# Mutating a minibinder against a CipC-like protein

The target was the CipC-like antibiotic response protein from saccharomyceta.

Target sequence: MFGWDDAQSSYDNVQQQSDNTGSLTHEVVGGAAAFGAMKYFEDRQRKEGKPVSHAFAKEMIAGFAGAEVDKLAETKGEDAWDSFEAKRVAKQNAEQLYDQQYGGQDQYDPNAQGQHDSLNNY

Starting binder sequence: SKKLARRIERAVSRLDDLLEENGRDAVAEVVSAAVAKLDHIDPDDIDDGDIYDALFDAAFDYLQARR

Backbone model:
Amino acid sequence: MFGWDDAQSSYDNVQQQSDNTGSLTHEVVGGAAAFGAMKYFEDRQRKEGKPVSHAFAKEMIAGFAGAEVDKLAETKGEDAWDSFEAKRVAKQNAEQLYDQQYGGQDQYDPNAQGQHDSLNNY
Amino acid sequence: SKKLARRIERAVSRLDDLLEENGRDAVAEVVSAAVAKLDHIDPDDIDDGDIYDALFDAAFDYLQARR
């Protein structure tokens, strides 16, 4: 089962690569993109400081997860991964991370629940 | 900035997932906003990462306004 430890490991793996390599698979890219999307969403939505529905938060996070795959492809160079599968995995993984952190809440509320601790190191 | 706008438009076409349900008007507005976010930087110092960061911020603002 994909979780926050997996996401952080994938993100660190991608960040340690100085350019595209054959070791980056759509699973690793999808994990890293999910982590990056969560980081971006948390940074921006916590500046807003307002609650949003789970539906709105998940829709944004899924969109950013797919876009993060494209950002990685452009900035690291397109290589050995299937971008369609990487985007599918990224969106699925991002939803799982969100549910693991916020599934017990009625909505995303930055004043009620902090972000996952792994994001604090980035 | 005519060259910057072209670079941003190319990057947006690769980010269809972020705005795909909002149509071409959303794309145009997001591109314009992203250009404005980068207008203070020497074009020679703008890399692809800067472009994607500006696009993410512009798209976030756009989606928040339509919440």

All structures and effects on binding were computed rather than measured.

## Trial 1: F60Y

The starting binder served as the first template. Its F60, in helix 4, nestled among target Y40, R44, Q45, E48, M60 and F64. Introducing F60Y sharply decreased predicted affinity, and no reliable bound arrangement emerged. Tyrosine adds only a hydroxyl, so the site probably lacked room or a hydrogen-bond partner for it.

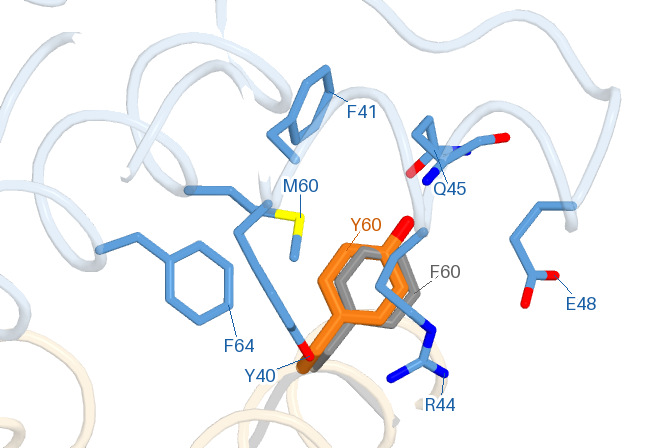
F60Y overlaid on the template pose near target Y40, M60 and F64, with the old side chain gray, the new one orange and target residues blue. The close-ups each come from a single predicted structure, whose polar contacts are dashed; the discussion ignores those that don't recur across predictions.

## Trial 2: L18A and Y52F

Binder L18, in helix 2, touched target G63, F64 and A67, while binder Y52, in helix 4, lay against target K71 and E74. The double mutant was predicted to associate far less readily than the template and could not be placed with confidence. Lost hydrophobic contact from the leucine was a plausible cause, though neither mutation was tested alone.

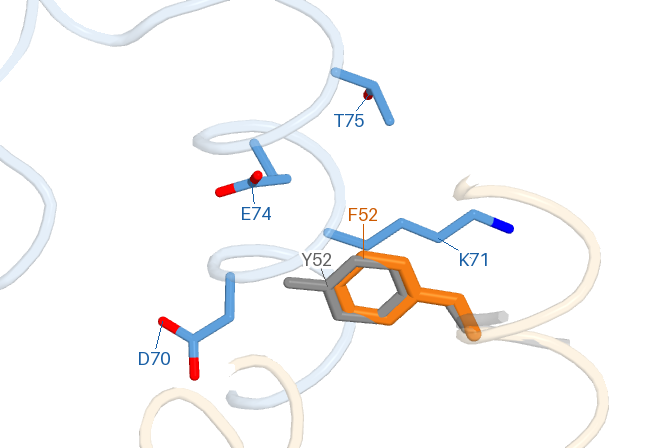
Y52F beside target D70, K71, E74 and T75.

## Trial 3: L63Y and Q64M

In binder helix 4, L63 touched target M60, and Q64 hydrogen-bonded to target Q45 while contacting E48 and F56. L63Y and Q64M were evaluated together, and the prediction was favorable. The tyrosine reached target F56, E59 and M60, the methionine lay against target Q45, E48 and F56, and binder E20 gained a salt bridge to target K91. Better nonpolar packing may have outweighed the lost hydrogen bond. This variant became the template.

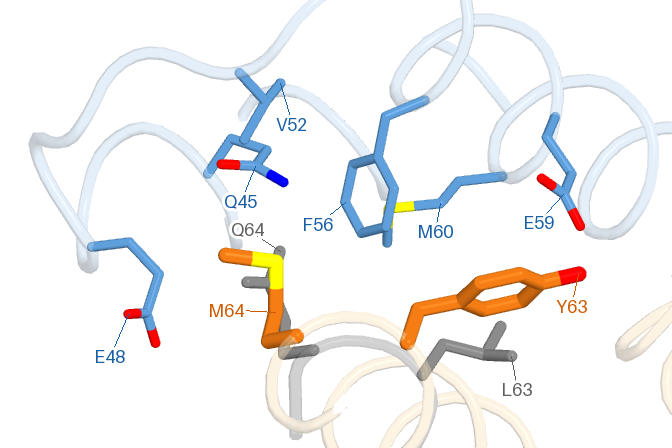
L63Y and Q64M among target Q45, E48, F56, E59 and M60.

## Trial 4: E20K, N22Y, F60Q and Y63I

In binder helix 2, E20 contacted target G63 and K91, while N22 had no steady partner. Binder F60 and Y63 both touched target M60. When it came to these four mutations, modelled binding got much worse, leaving no dependable pose. Replacing the F60 ring with a polar amide, or reversing a charge beside target K91, could have contributed.

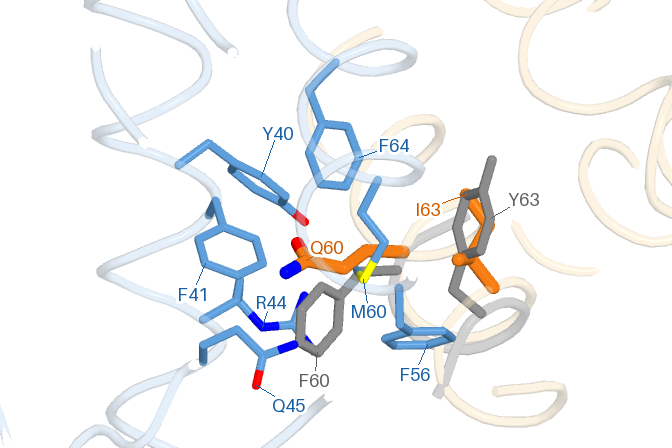
F60Q and Y63I overlaid on the template pose near target Y40, F56, M60 and F64.

## Trial 5: L18Q and D57I

Binder L18 rested on target F64 and A67. Binder D57, in helix 4, hydrogen-bonded to target Y40 and formed a salt bridge with R44. With L18Q and D57I engineered in, the binder was predicted to be a far looser partner, with no convincing placement. Both substitutions looked mismatched: an amide faced a nonpolar patch, and a hydrocarbon faced polar partners.

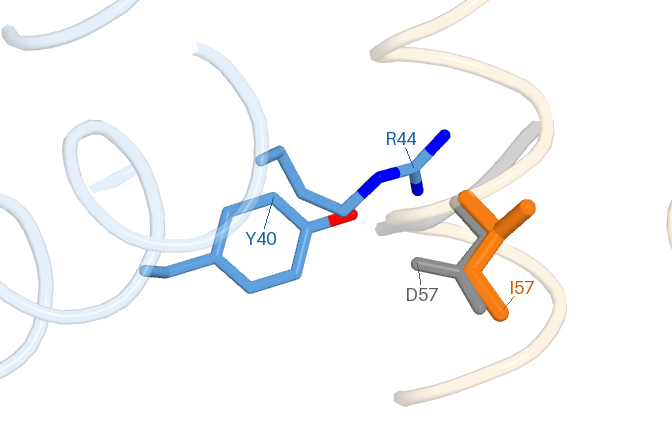
D57I overlaid on the template pose beside target Y40 and R44.

## Trial 6: F60Y and Y63A

Binder F60 sat among target Y40, M60, F64 and their neighbors, and binder Y63 covered target F56, E59 and M60. What F60Y and Y63A produced was much weaker predicted binding, without a trustworthy pose. Shrinking a nearby side chain did not rescue F60Y, which may by itself have explained the loss.

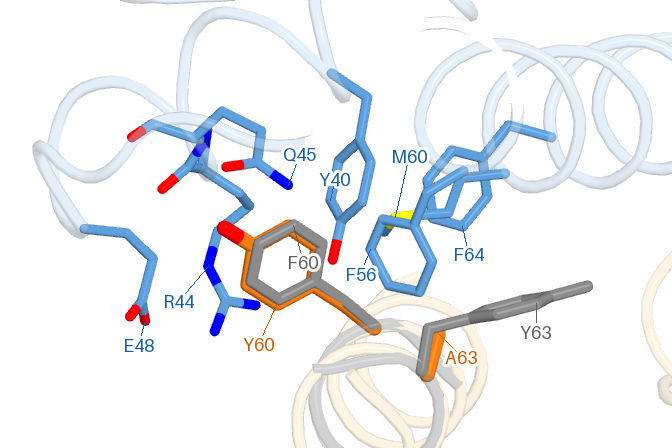
F60Y and Y63A overlaid on the template pose near target Y40, F56, M60 and F64.

## Trial 7: Y63L

Binder Y63, lying against target F56, E59 and M60, was returned to leucine. Introducing Y63L increased predicted affinity. The leucine touched target F56 and M60, and binder E20 lost its salt bridge to target K91, so the gain was not obvious from the contacts. This variant became the template. It differed from the start only by Q64M, showing that methionine had supplied the earlier improvement.

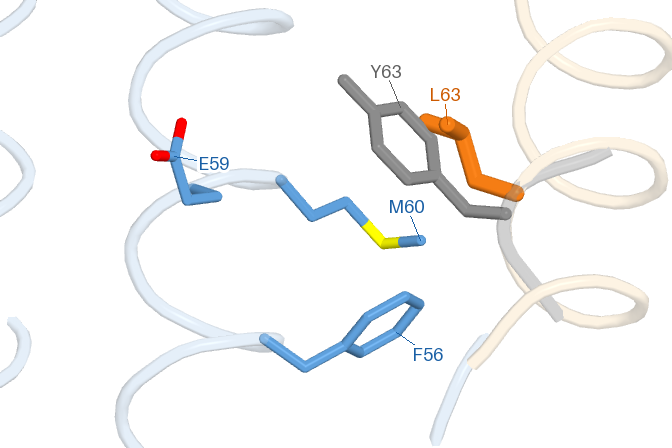
Y63L beside target F56, E59 and M60.

## Trial 8: F56L

The binder's own F56, in helix 4, pressed against target Y40, F64, A67 and E68, and its backbone hydrogen-bonded to that Y40. The F56L variant was predicted to associate far less readily than the template. Leucine kept the hydrogen bond but no longer reached target A67 or E68, and binder D17, Y52 and F60 also lost contacts. Hydrophobicity alone was apparently insufficient without the ring's breadth.

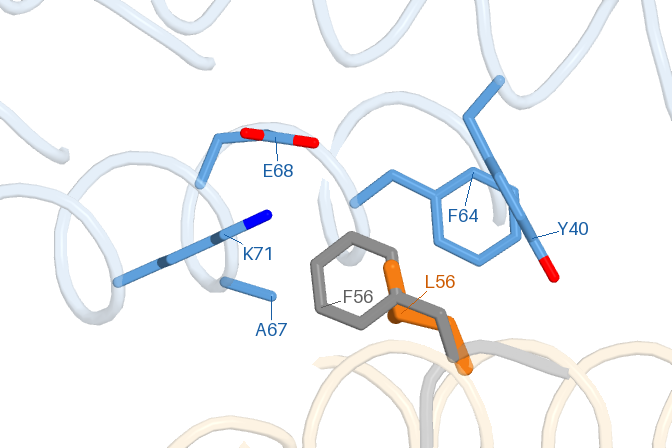
Binder F56L among target Y40, F64, A67 and E68.

## Trial 9: R14Q

Binder R14, in helix 1, touched target D70 and formed a salt bridge with E74. R14Q was evaluated, and the computed effect was roughly neutral. Glutamine still touched target D70, but the bridge disappeared, as did one between binder D17 and target K87. These ion pairs probably added little, as is common where water competes for the charges. The template kept R14.

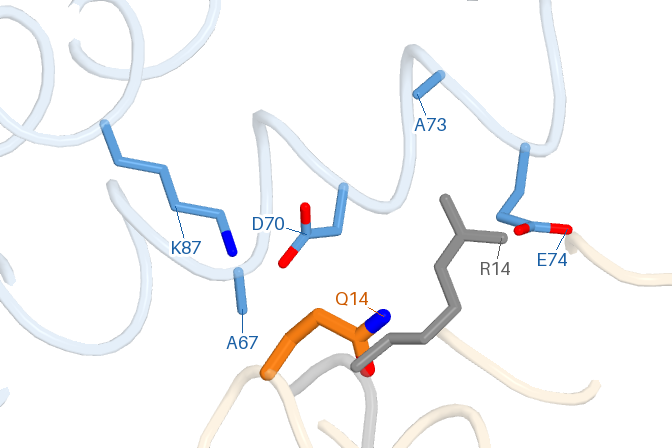
R14Q near target D70, E74 and K87.

## Trial 10: F56D

Aspartate replaced binder F56, whose ring spanned target Y40, F64, A67 and E68. With F56D, modelled binding got much worse, and the binder's position became uncertain. A short carboxylate would leave the nonpolar surface poorly covered and might repel target E68.

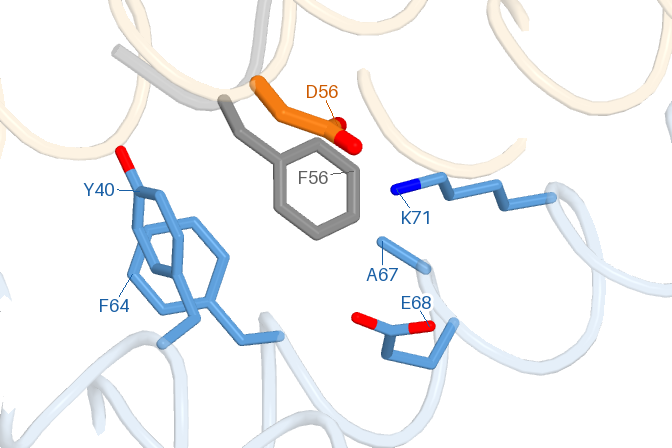
Binder F56D overlaid on the template pose near target Y40, F64, A67 and E68.

## Trial 11: R67S

R67, in the binder's terminal loop, touched target F56 and lay near the similarly charged target K50. With R67S engineered in, the binder was predicted to be an essentially unchanged partner. Serine maintained the contact and removed the like-charge pairing, suggesting that any repulsion there was minor. The mutation was not carried forward.

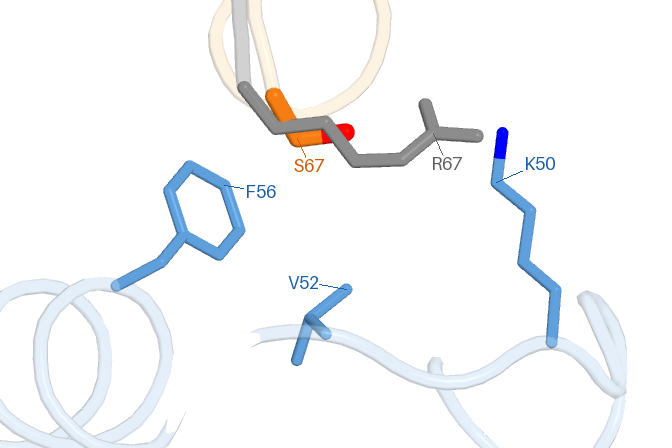
R67S near target K50, V52 and F56.

## Trial 12: D57L

Leucine replaced binder D57, the polar partner of target Y40 and R44. What D57L produced was far weaker predicted binding, with no well-defined complex. Leucine resembles aspartate in shape but cannot form side-chain hydrogen bonds or salt bridges, so the carboxylate was probably what mattered.

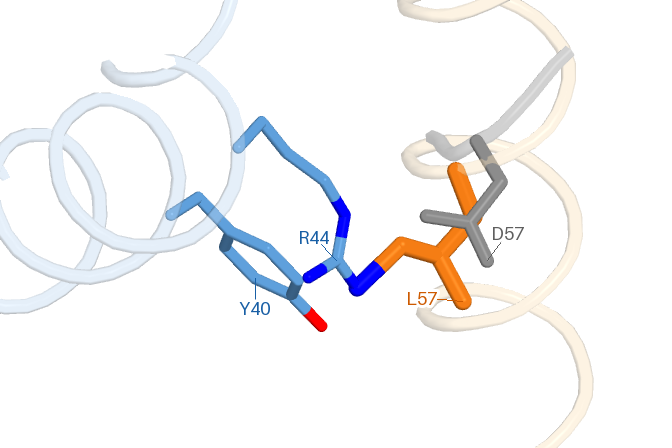
D57L beside target Y40 and R44.

## Trial 13: D61P

Binder D61, one turn beyond D57 in helix 4, also formed a salt bridge with target R44. Introducing D61P greatly decreased predicted affinity and left no credible pose. Proline both removes the charge and disrupts helical hydrogen bonding, so a distorted helix could have mattered as much as the missing bridge.

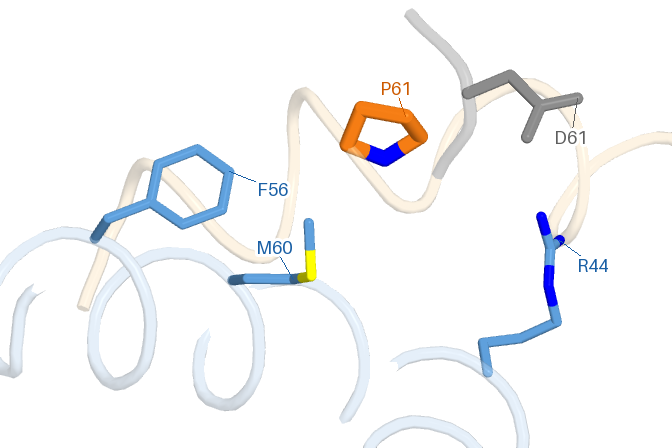
D61P overlaid on the template pose near target R44, F56 and M60.

## Trial 14: A11L, D16E, N22L and Y52F

Binder A11, in helix 1, and D16 and N22, in helix 2, lacked steady target contacts, while Y52 lay against target K71 and E74. The quadruple mutant was predicted to associate more readily than the template, and replaced it.

Binder L11 now touched target E74, and binder E16 formed a salt bridge with target K87 and a backbone hydrogen bond to target D70, despite sharing its charge. Binder F52 kept the tyrosine's partners, and L22 stayed clear of the target. The added reach of L11 and E16 may have helped, although no mutation was isolated. The tolerance of Y52F here also pointed toward L18A as the problem in trial 2.

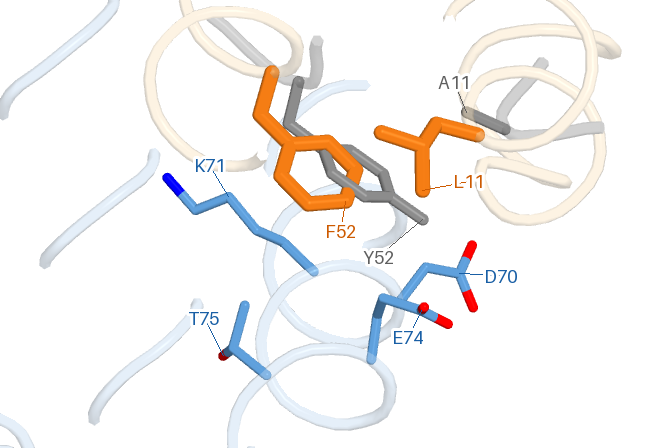
A11L and Y52F near target D70, K71, E74 and T75.

## Trial 15: V31A, K37D, H40D and M64E

Binder V31 and K37, in helix 3, and H40, in a loop, made no lasting target contact, whereas M64 touched target Q45, F56 and M60. The four mutations were evaluated together, and the prediction was strongly unfavorable. The pose shifted, binder E64 formed a salt bridge with target K50, and binder L63 lost target M60. The new ion pair seemingly could not replace nonpolar packing, though the other mutations might also have disturbed the fold.

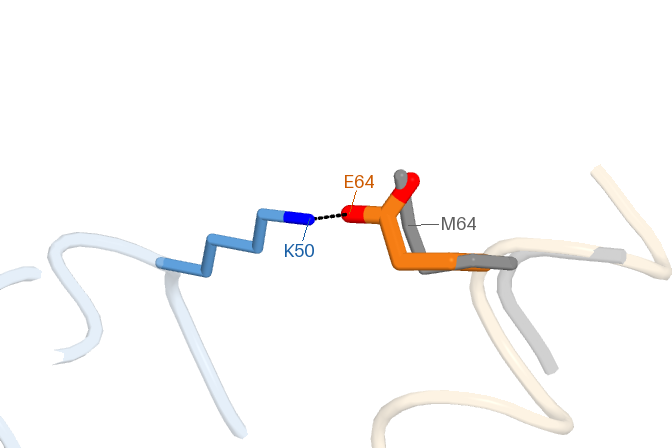
M64E beside target K50, with the template overlaid on the new pose.

## Trial 16: M64T

Threonine replaced binder M64, which lay across target Q45, F56 and M60. When it came to M64T, modelled binding got worse. Threonine only grazed the same residues, probably because its short, branched side chain lacked methionine's reach.

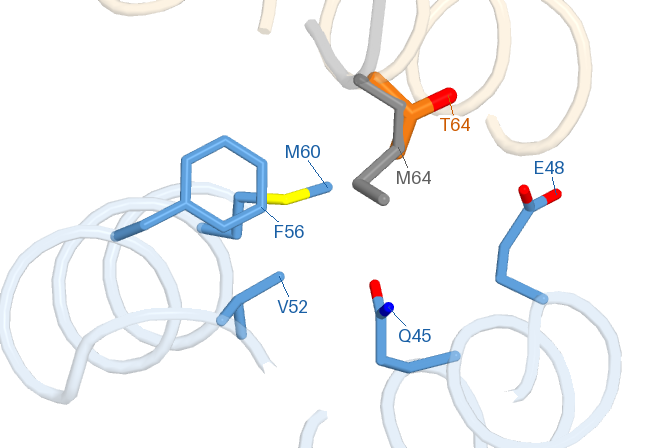
M64T near target Q45, F56 and M60.

## Trial 17: E16M, E21N, D57W and F60Y

In binder helix 2, E16 paired with target K87, and E21 touched the similarly charged target E59. Binder D57 and F60 both engaged target Y40 and R44. With all four mutations engineered in, the binder was predicted to be a much looser partner and could not be reliably positioned. F60Y and loss of the D57 carboxylate had each been damaging alone, making them the likeliest causes.

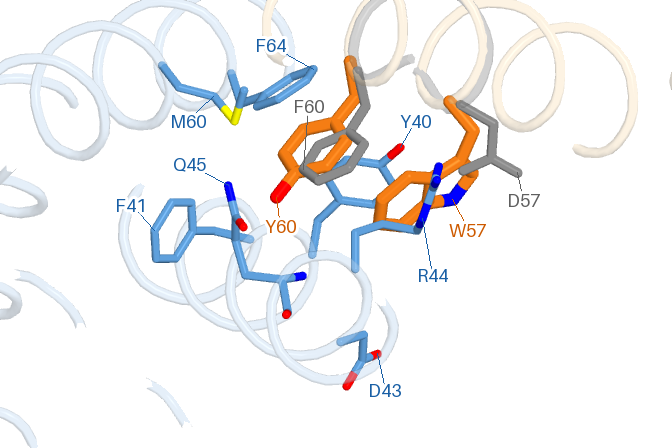
D57W and F60Y overlaid on the template pose near target Y40, R44, M60 and F64.

## The final design and the target's preferences

The best design came from trial 14. It carried A11L, D16E, N22L, Y52F and Q64M, had a confidently modelled interface, and was predicted to bind far better than the start.

Final binder sequence: SKKLARRIERLVSRLEDLLEELGRDAVAEVVSAAVAKLDHIDPDDIDDGDIFDALFDAAFDYLMARR

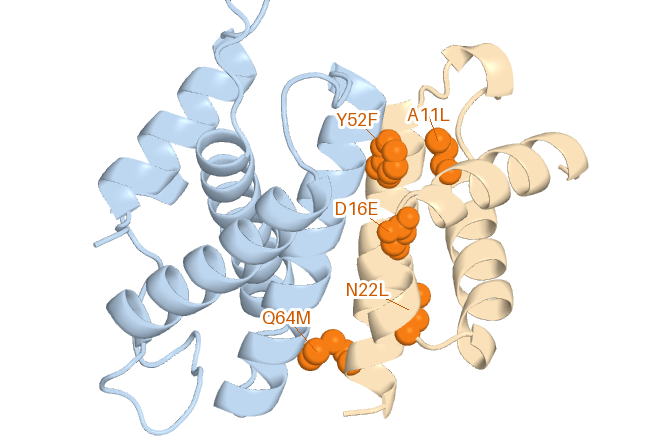
The final complex, with the target pale blue, the binder pale orange and side chains that differ from the start as orange spheres.

The predictions favored an interface built on binder helix 4. Phenylalanines at 56 and 60 covered the surface around target Y40 and F64, and aspartate at 57 engaged target Y40 and R44, with binder D61 also pairing with that arginine. Near target F56 and M60, the preferred binder residues were leucine at 63 and a long, flexible methionine at 64. Binder L18 appeared worth keeping, while L11, E16, L22 and F52 were supported only as a group. Positions 14 and 67 tolerated smaller polar residues.

The predictions argued against shrinking or charging binder F56, adding a hydroxyl to F60, making D57 hydrophobic, shortening M64, or placing proline at 61 in the main binding helix.